The target is a DUF3343 domain-containing protein from Veillonella.

Target sequence: MLTTKPTLIITFPTTTQTMAAERCCEHHHLPGRLVPIPAILSAGCGLSWAADPSDKEGLLRAFADDGITYETVTVIDL

Starting minibinder sequence: DDEEEEKKRKLVVETLKNMEKAIRSFLKEVEERLEKLLELVENGKISLEKVKEILKNIEEEKKEFVEIIVRTTLRQIEDYLQ

A model of the two together, with the target as the first chain:
Amino acid sequence: MLTTKPTLIITFPTTTQTMAAERCCEHHHLPGRLVPIPAILSAGCGLSWAADPSDKEGLLRAFADDGITYETVTVIDL
Amino acid sequence: DDEEEEKKRKLVVETLKNMEKAIRSFLKEVEERLEKLLELVENGKISLEKVKEILKNIEEEKKEFVEIIVRTTLRQIEDYLQ
Repeated sequence: MLTTKPTLIITFPTTTQTMAAERCCEHHHLPGRLVPIPAILSAGCGLSWAADPSDKEGLLRAFADDGITYETVTVIDL
Repeated sequence: DDEEEEKKRKLVVETLKNMEKAIRSFLKEVEERLEKLLELVENGKISLEKVKEILKNIEEEKKEFVEIIVRTTLRQIEDYLQ
């Protein structure tokens, strides 16, 4: 059964930044996982970070602190 | 039913297209780094030991990328199908 829910999607300009974001989340025990970029978005390298919308501030702060450049930050029903 | 199956098919197509995009992006990024590396070597602006280090880093990035793309593709398709 397919269901939808609001999902935070963060994209990155390059695959290299995307891989660095996953490493950042693993090292800091941050929530979320890599998923293919949803079709409604046409940005970046084809991969994105998906997480609960309530985790937005913590994720963006960690990425900024580690020097990870993100491109699009949005909430999509997935 | 037929409508549900068509929706799943479209989602799988989207997933495969996005994985293809990720693969193309990774290869382009590697190509760009190798072009810059070639220029440095031709102009004598980089040691050969540093060249070896850079190539080993690219090898490790490739391994990480391959693991990610396979894991992400399989997980997403499994989510759509069950």

Every structure and every effect on binding described here is a computer prediction, not a measurement.

## Round 1: Glu29

Glu29, on the binder's first helix, rests against target Thr14 and Thr15 and hydrogen bonds to the backbone and side chains of Thr15 and Thr16. What happens with glutamine in its place?

Result: The design ranks far worse, and the model cannot place it reliably on the target. Glutamine is similar in size but neutral, so these hydrogen bonds probably depend on a charged acceptor.

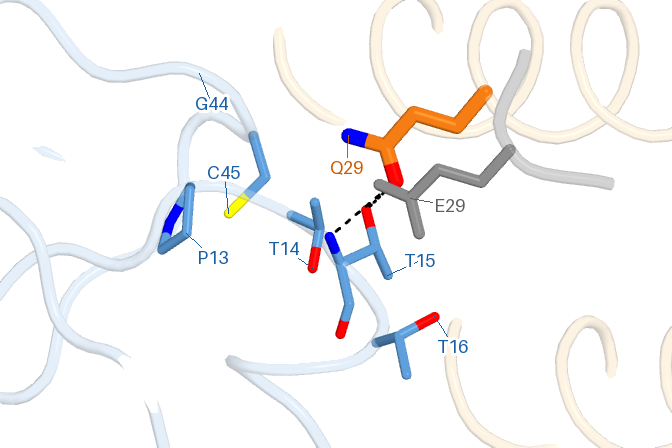
Glutamine in place of Glu29 near target Thr14, Thr15 and Thr16, with the old side chain gray, the new one orange and target residues blue. These views use one predicted model apiece and draw its polar contacts as dashes; a bond that most other predictions lack is treated as absent in the text.

## Round 2: Arg75

Arg75, on the binder's second helix, lies against target Arg33, another positive residue. How does glutamine in its place fare?

Result: The ranking hardly moves, and Arg75 stays. Gln75 only grazes Arg33, and several contacts shift elsewhere. Any relief from repulsion may be offset by lost packing.

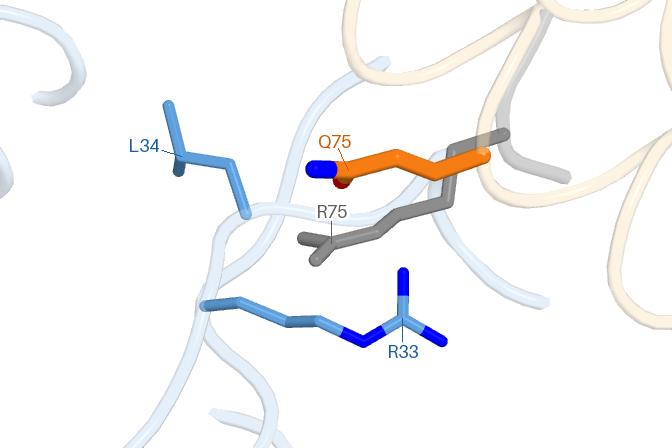
Glutamine in place of Arg75, with target Arg33 and Leu34.

## Round 3: Phe65

Phe65, on the second helix, packs against target Thr15 and Met19. What does threonine in its place do?

Result: The replacement is predicted to weaken binding, and no dependable bound arrangement emerges. A small polar side chain probably cannot cover the surface that the ring did.

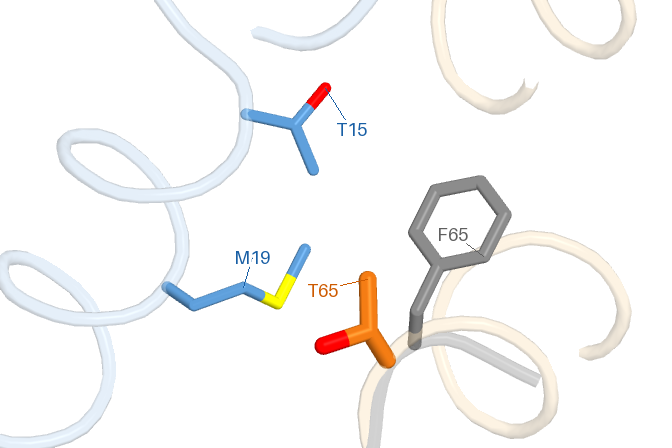
Threonine in place of Phe65, with target Thr15 and Met19.

## Round 4: Asn18

Asn18, on the first helix, touches target Pro36 and hydrogen bonds to the backbone of Ile37. What follows from threonine in its place?

Result: The modelled interface improves, and Thr18 enters the working design. It gives up the hydrogen bond but sits against both Pro36 and Gly46, while binder Lys21 and Ala22 lose some contacts. A compact, branched side chain may fit better between the target's strand and loop.

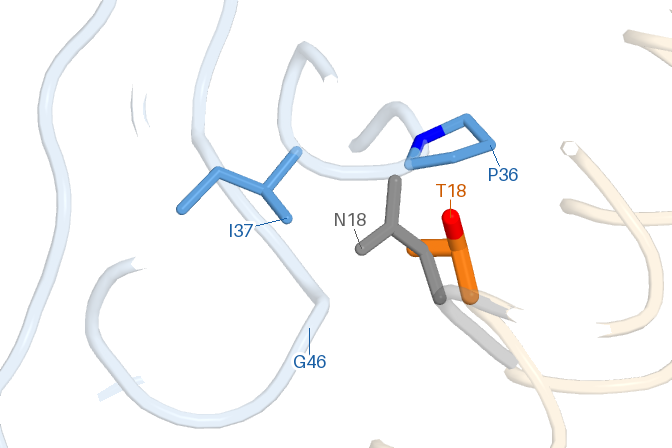
Threonine in place of Asn18, with target Pro36, Ile37 and Gly46.

## Round 5: Phe26

Phe26, on the first helix, shares target Thr15 and Met19 with binder Phe65. What is the effect of methionine in place of Phe26?

Result: The design is much less likely to bind, by the model, and its position on the target becomes uncertain. Methionine is hydrophobic, but its flexible chain may be a poor substitute for a broad, rigid ring.

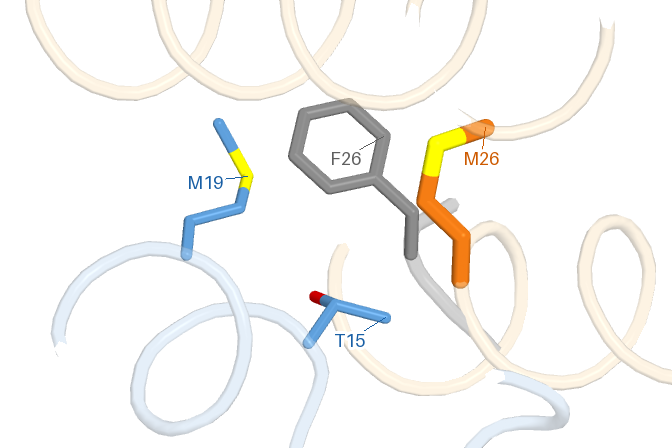
Methionine in place of Phe26, with target Thr15 and Met19.

## Round 6: Arg75

Binder Arg75 still meets a like charge in target Arg33. What happens with glutamate in its place?

Result: Predicted binding is essentially unchanged, and the replacement is not kept. Glu75 forms a salt bridge with Arg33, and binder Glu61 gains contact with target Met19. The new charge pair evidently adds little, perhaps because water competes for it.

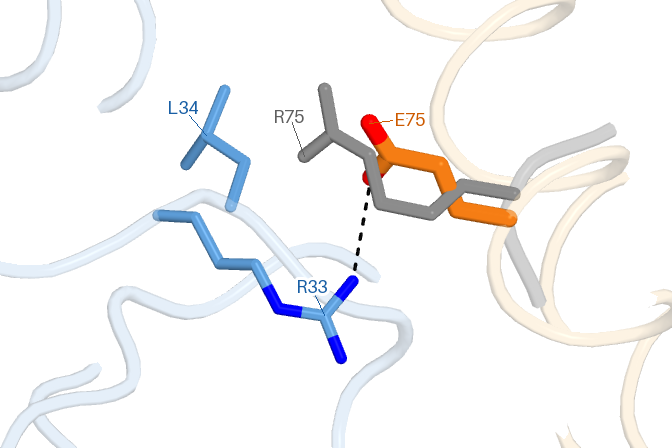
Glutamate in place of Arg75, with target Arg33 and Leu34.

## Round 7: Phe26

How does the design fare with aspartate in place of Phe26, whose ring covers target Thr15 and Met19?

Result: This is predicted to destabilize the complex severely, leaving no trustworthy picture of the bound state. Aspartate removes the ring and probably brings a charge into a largely nonpolar patch.

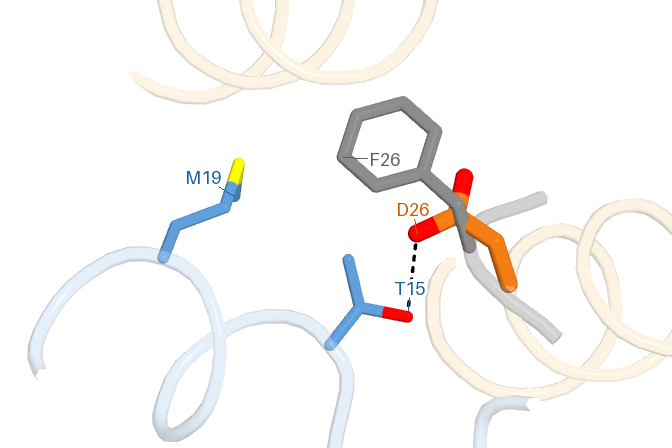
Aspartate in place of Phe26, with target Thr15 and Met19.

## Round 8: Ile68

Ile68, on the second helix, contacts target Met19, Glu22 and Leu34. What does valine in its place do?

Result: The design ranks about the same, so Ile68 remains. Val68 keeps Met19 and Leu34 but no longer reaches Glu22. Binder Glu61 gains contacts with target Thr16 and Met19, while Phe26 loses Met19. Either branched hydrophobic side chain seems adequate here.

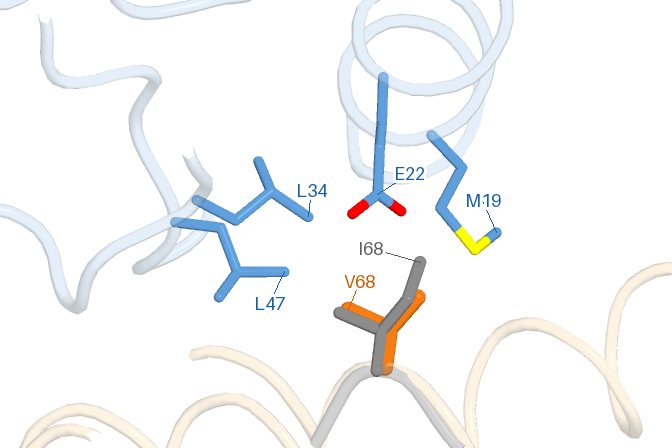
Valine in place of Ile68, with target Met19, Glu22 and Leu34.

## Round 9: Asp79

Asp79, near the end of the second helix, forms a salt bridge with target Arg33. What follows from glutamate in its place?

Result: The modelled interface holds level, and Asp79 is retained. Glu79 makes the same salt bridge, suggesting that the pairing accommodates either length.

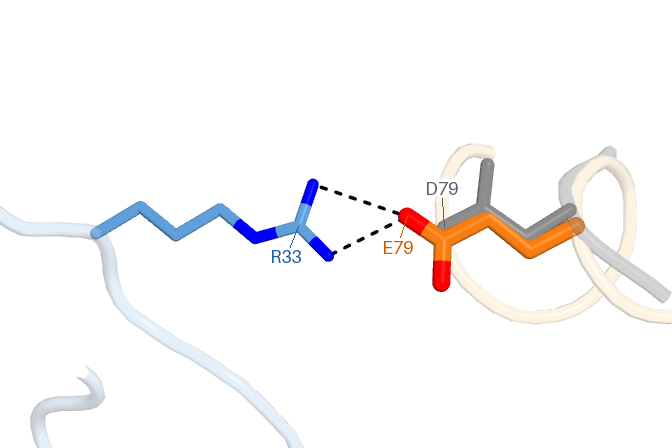
Glutamate in place of Asp79, with target Arg33.

## Round 10: Glu29

Binder Glu29 touches target Thr14 and hydrogen bonds to Thr15 and Thr16. What is the effect of asparagine in its place?

Result: Binding is predicted to weaken. Asn29 merely brushes Thr16, the hydrogen bonds are gone, and binder Phe26 loses target Met19. Since glutamine also fares poorly, the missing charge is the likely shared cause.

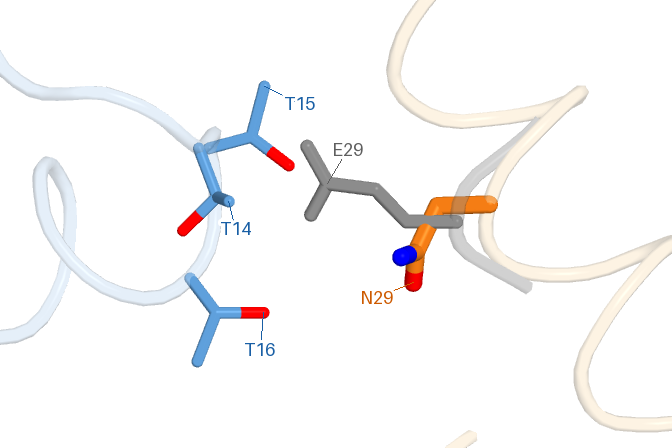
Asparagine in place of Glu29, with target Thr14, Thr15 and Thr16.

## Round 11: Phe26

What happens with tryptophan in place of Phe26, the binder's ring against target Thr15 and Met19?

Result: The design is about as likely to bind, by the model, and Phe26 stays. Trp26 keeps Thr15 but not Met19, while binder Glu61 picks up Met19 and a hydrogen bond to Thr16. Set beside methionine and aspartate, this suggests that an aromatic ring is what matters.

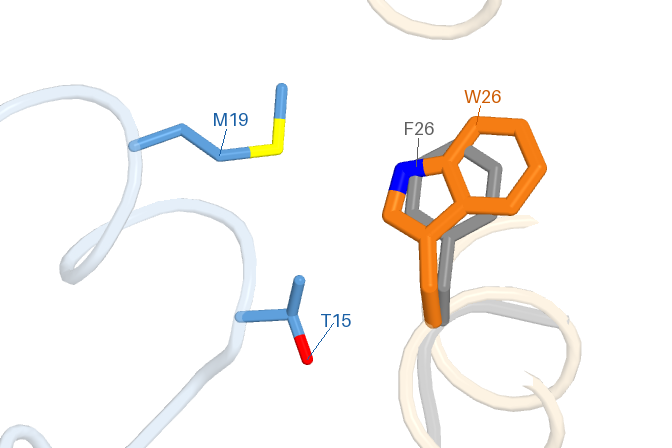
Tryptophan in place of Phe26, with target Thr15 and Met19.

## Round 12: Arg75

With Thr18 now in the working design, how does glutamine fare in place of Arg75, which lies against target Arg33?

Result: Again the ranking is little changed, and the replacement is set aside. Gln75 makes only glancing contact with Arg33 and Leu34, consistent with a position that contributes little.

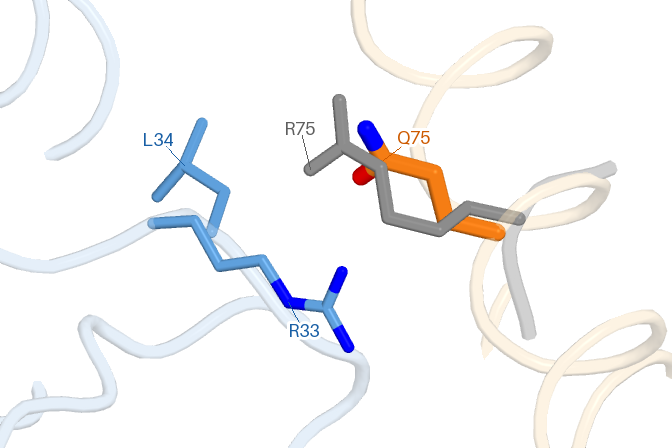
Glutamine in place of Arg75, beside target Arg33 and Leu34.

## Round 13: Glu61

Glu61, on the second helix, only skims target Thr16 and Met19 in the working design. What does arginine in its place do?

Result: The replacement is predicted to strengthen binding, and Arg61 joins Thr18 in the working design. It packs against Met19, although it also comes near the positive target Arg23. Contact along arginine's long side chain may outweigh that repulsion.

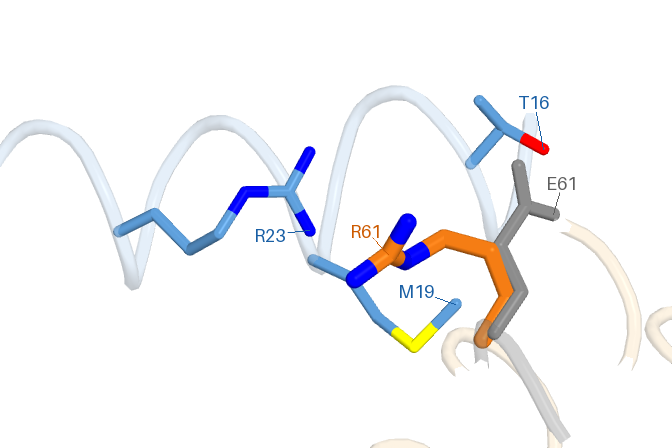
Arginine in place of Glu61, with target Thr16, Met19 and Arg23.

## Round 14: Ala22

Ala22, on the first helix, sits against Gly46 in a target loop. What follows from tyrosine in its place?

Result: The design ranks far worse, and the model finds no convincing way to dock it. The helix probably runs too close to the loop to leave room for a large ring.

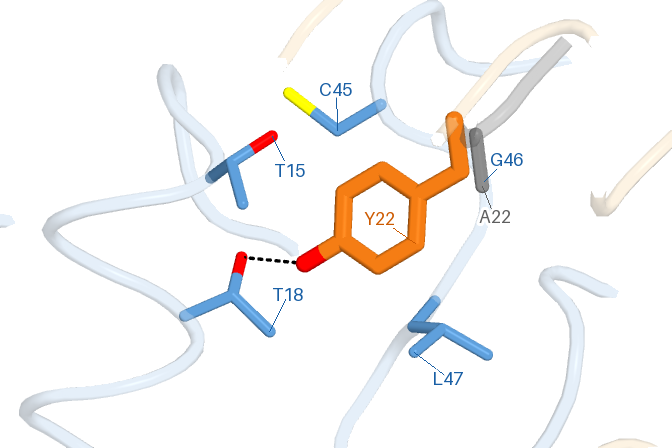
Tyrosine in place of Ala22, with target Thr15, Cys45, Gly46 and Leu47.

## Round 15: Phe26

Binder Phe26 still contacts target Thr15 and Met19. What is the effect of leucine in its place?

Result: The modelled interface deteriorates sharply. Leu26 touches Thr15 alone, and binder Ser25 loses its hydrogen bond to that residue. The binder's own Met19 leaves target Pro36 and Leu47, while Phe65 gains target Thr18 and Leu47. Tryptophan also misses target Met19 without penalty, so the likelier cause is rearranged packing once the aromatic ring is gone.

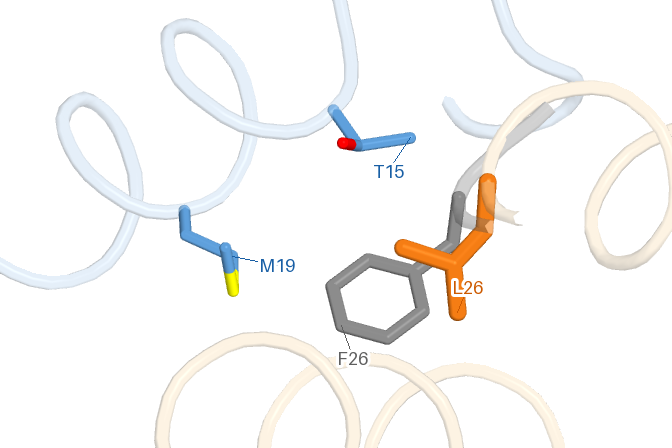
Leucine in place of Phe26, with target Thr15 and Met19.

## Round 16: Arg75

What happens with aspartate in place of Arg75, the binder's positive neighbor of target Arg33?

Result: Predicted binding stays much the same, and Arg75 remains. Asp75 scarcely reaches Arg33. Positive, neutral and negative side chains all rank alike here, so this contact appears to count for little.

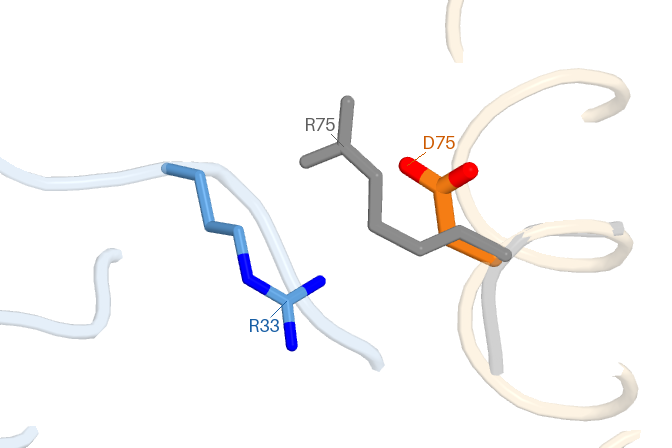
Aspartate in place of Arg75, with target Arg33.

## Round 17: Thr72

Thr72, on the second helix, lies against target Val35, Pro36 and Leu47. How does valine in its place fare?

Result: The replacement is predicted to stabilize the complex, and Val72 is carried into the working design. It keeps all three contacts and adds Leu34, though binder Glu14 loses target Ala39. Valine has threonine's shape with a methyl instead of the hydroxyl, which probably suits this hydrophobic strand surface.

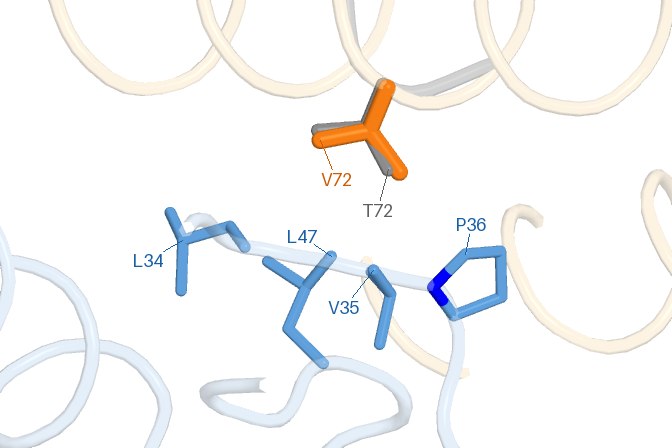
Valine in place of Thr72, with target Leu34, Val35, Pro36 and Leu47.

## Round 18: Arg71

Arg71, on the second helix, forms a salt bridge with target Glu22. What does methionine in its place do?

Result: The design is far less likely to bind, by the model. Met71 has no consistent target contact, and binder Ile68 loses Glu22 too, although Arg75 gains a hydrogen bond to the backbone of target Leu34. Losing the salt bridge is the likely cause, since methionine offers length but no charge.

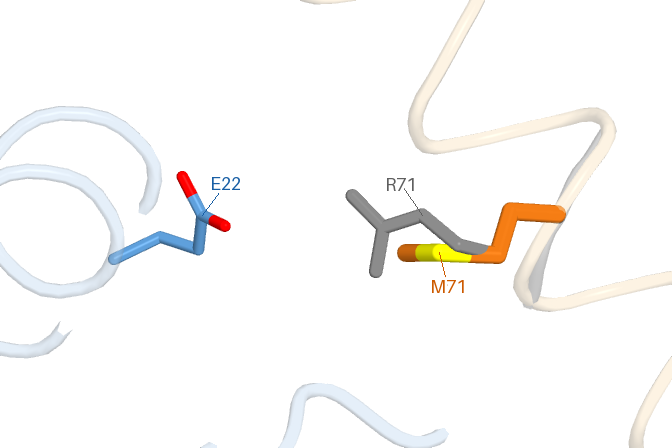
Methionine in place of Arg71, with target Glu22.

## The final design

The best design carries Thr18, Arg61 and Val72. It ranks far better than the starting design, and its interface is predicted with confidence.

Final sequence: DDEEEEKKRKLVVETLKTMEKAIRSFLKEVEERLEKLLELVENGKISLEKVKEILKNIEERKKEFVEIIVRVTLRQIEDYLQ

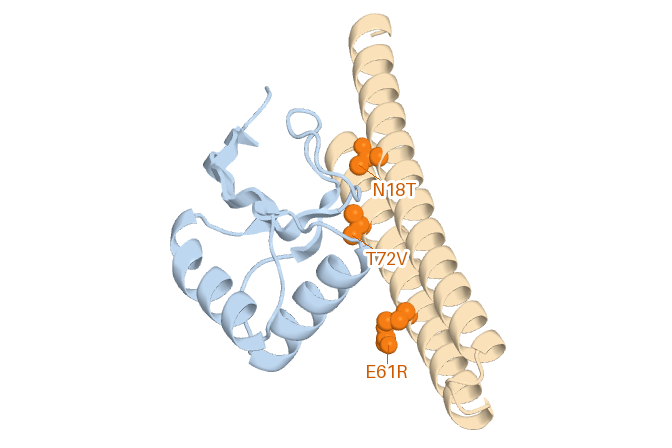
The whole final complex, with the target pale blue, the binder pale orange and the side chains that differ from the start as orange spheres.

## What this target wants

The predictions favor aromatic cover for target Thr15 and Met19, with phenylalanine or tryptophan at binder position 26 and phenylalanine at 65. They also favor two charged anchors: Glu29, hydrogen bonding to target Thr15 and Thr16, and Arg71, paired with target Glu22.

Along the target's strands and the loop at Gly46, compact side chains do best in the model: threonine at binder position 18, alanine at 22, isoleucine or valine at 68, and valine at 72. Arginine at 61 is favored over glutamate and adds packing on target Met19. Near target Arg33 there is more freedom, since position 75 accepts either charge or none, and 79 takes either acid.

The predictions argue against neutral residues at binder positions 29 and 71, non-aromatic residues at 26 even when hydrophobic, a small polar residue at 65, and a bulky ring at 22.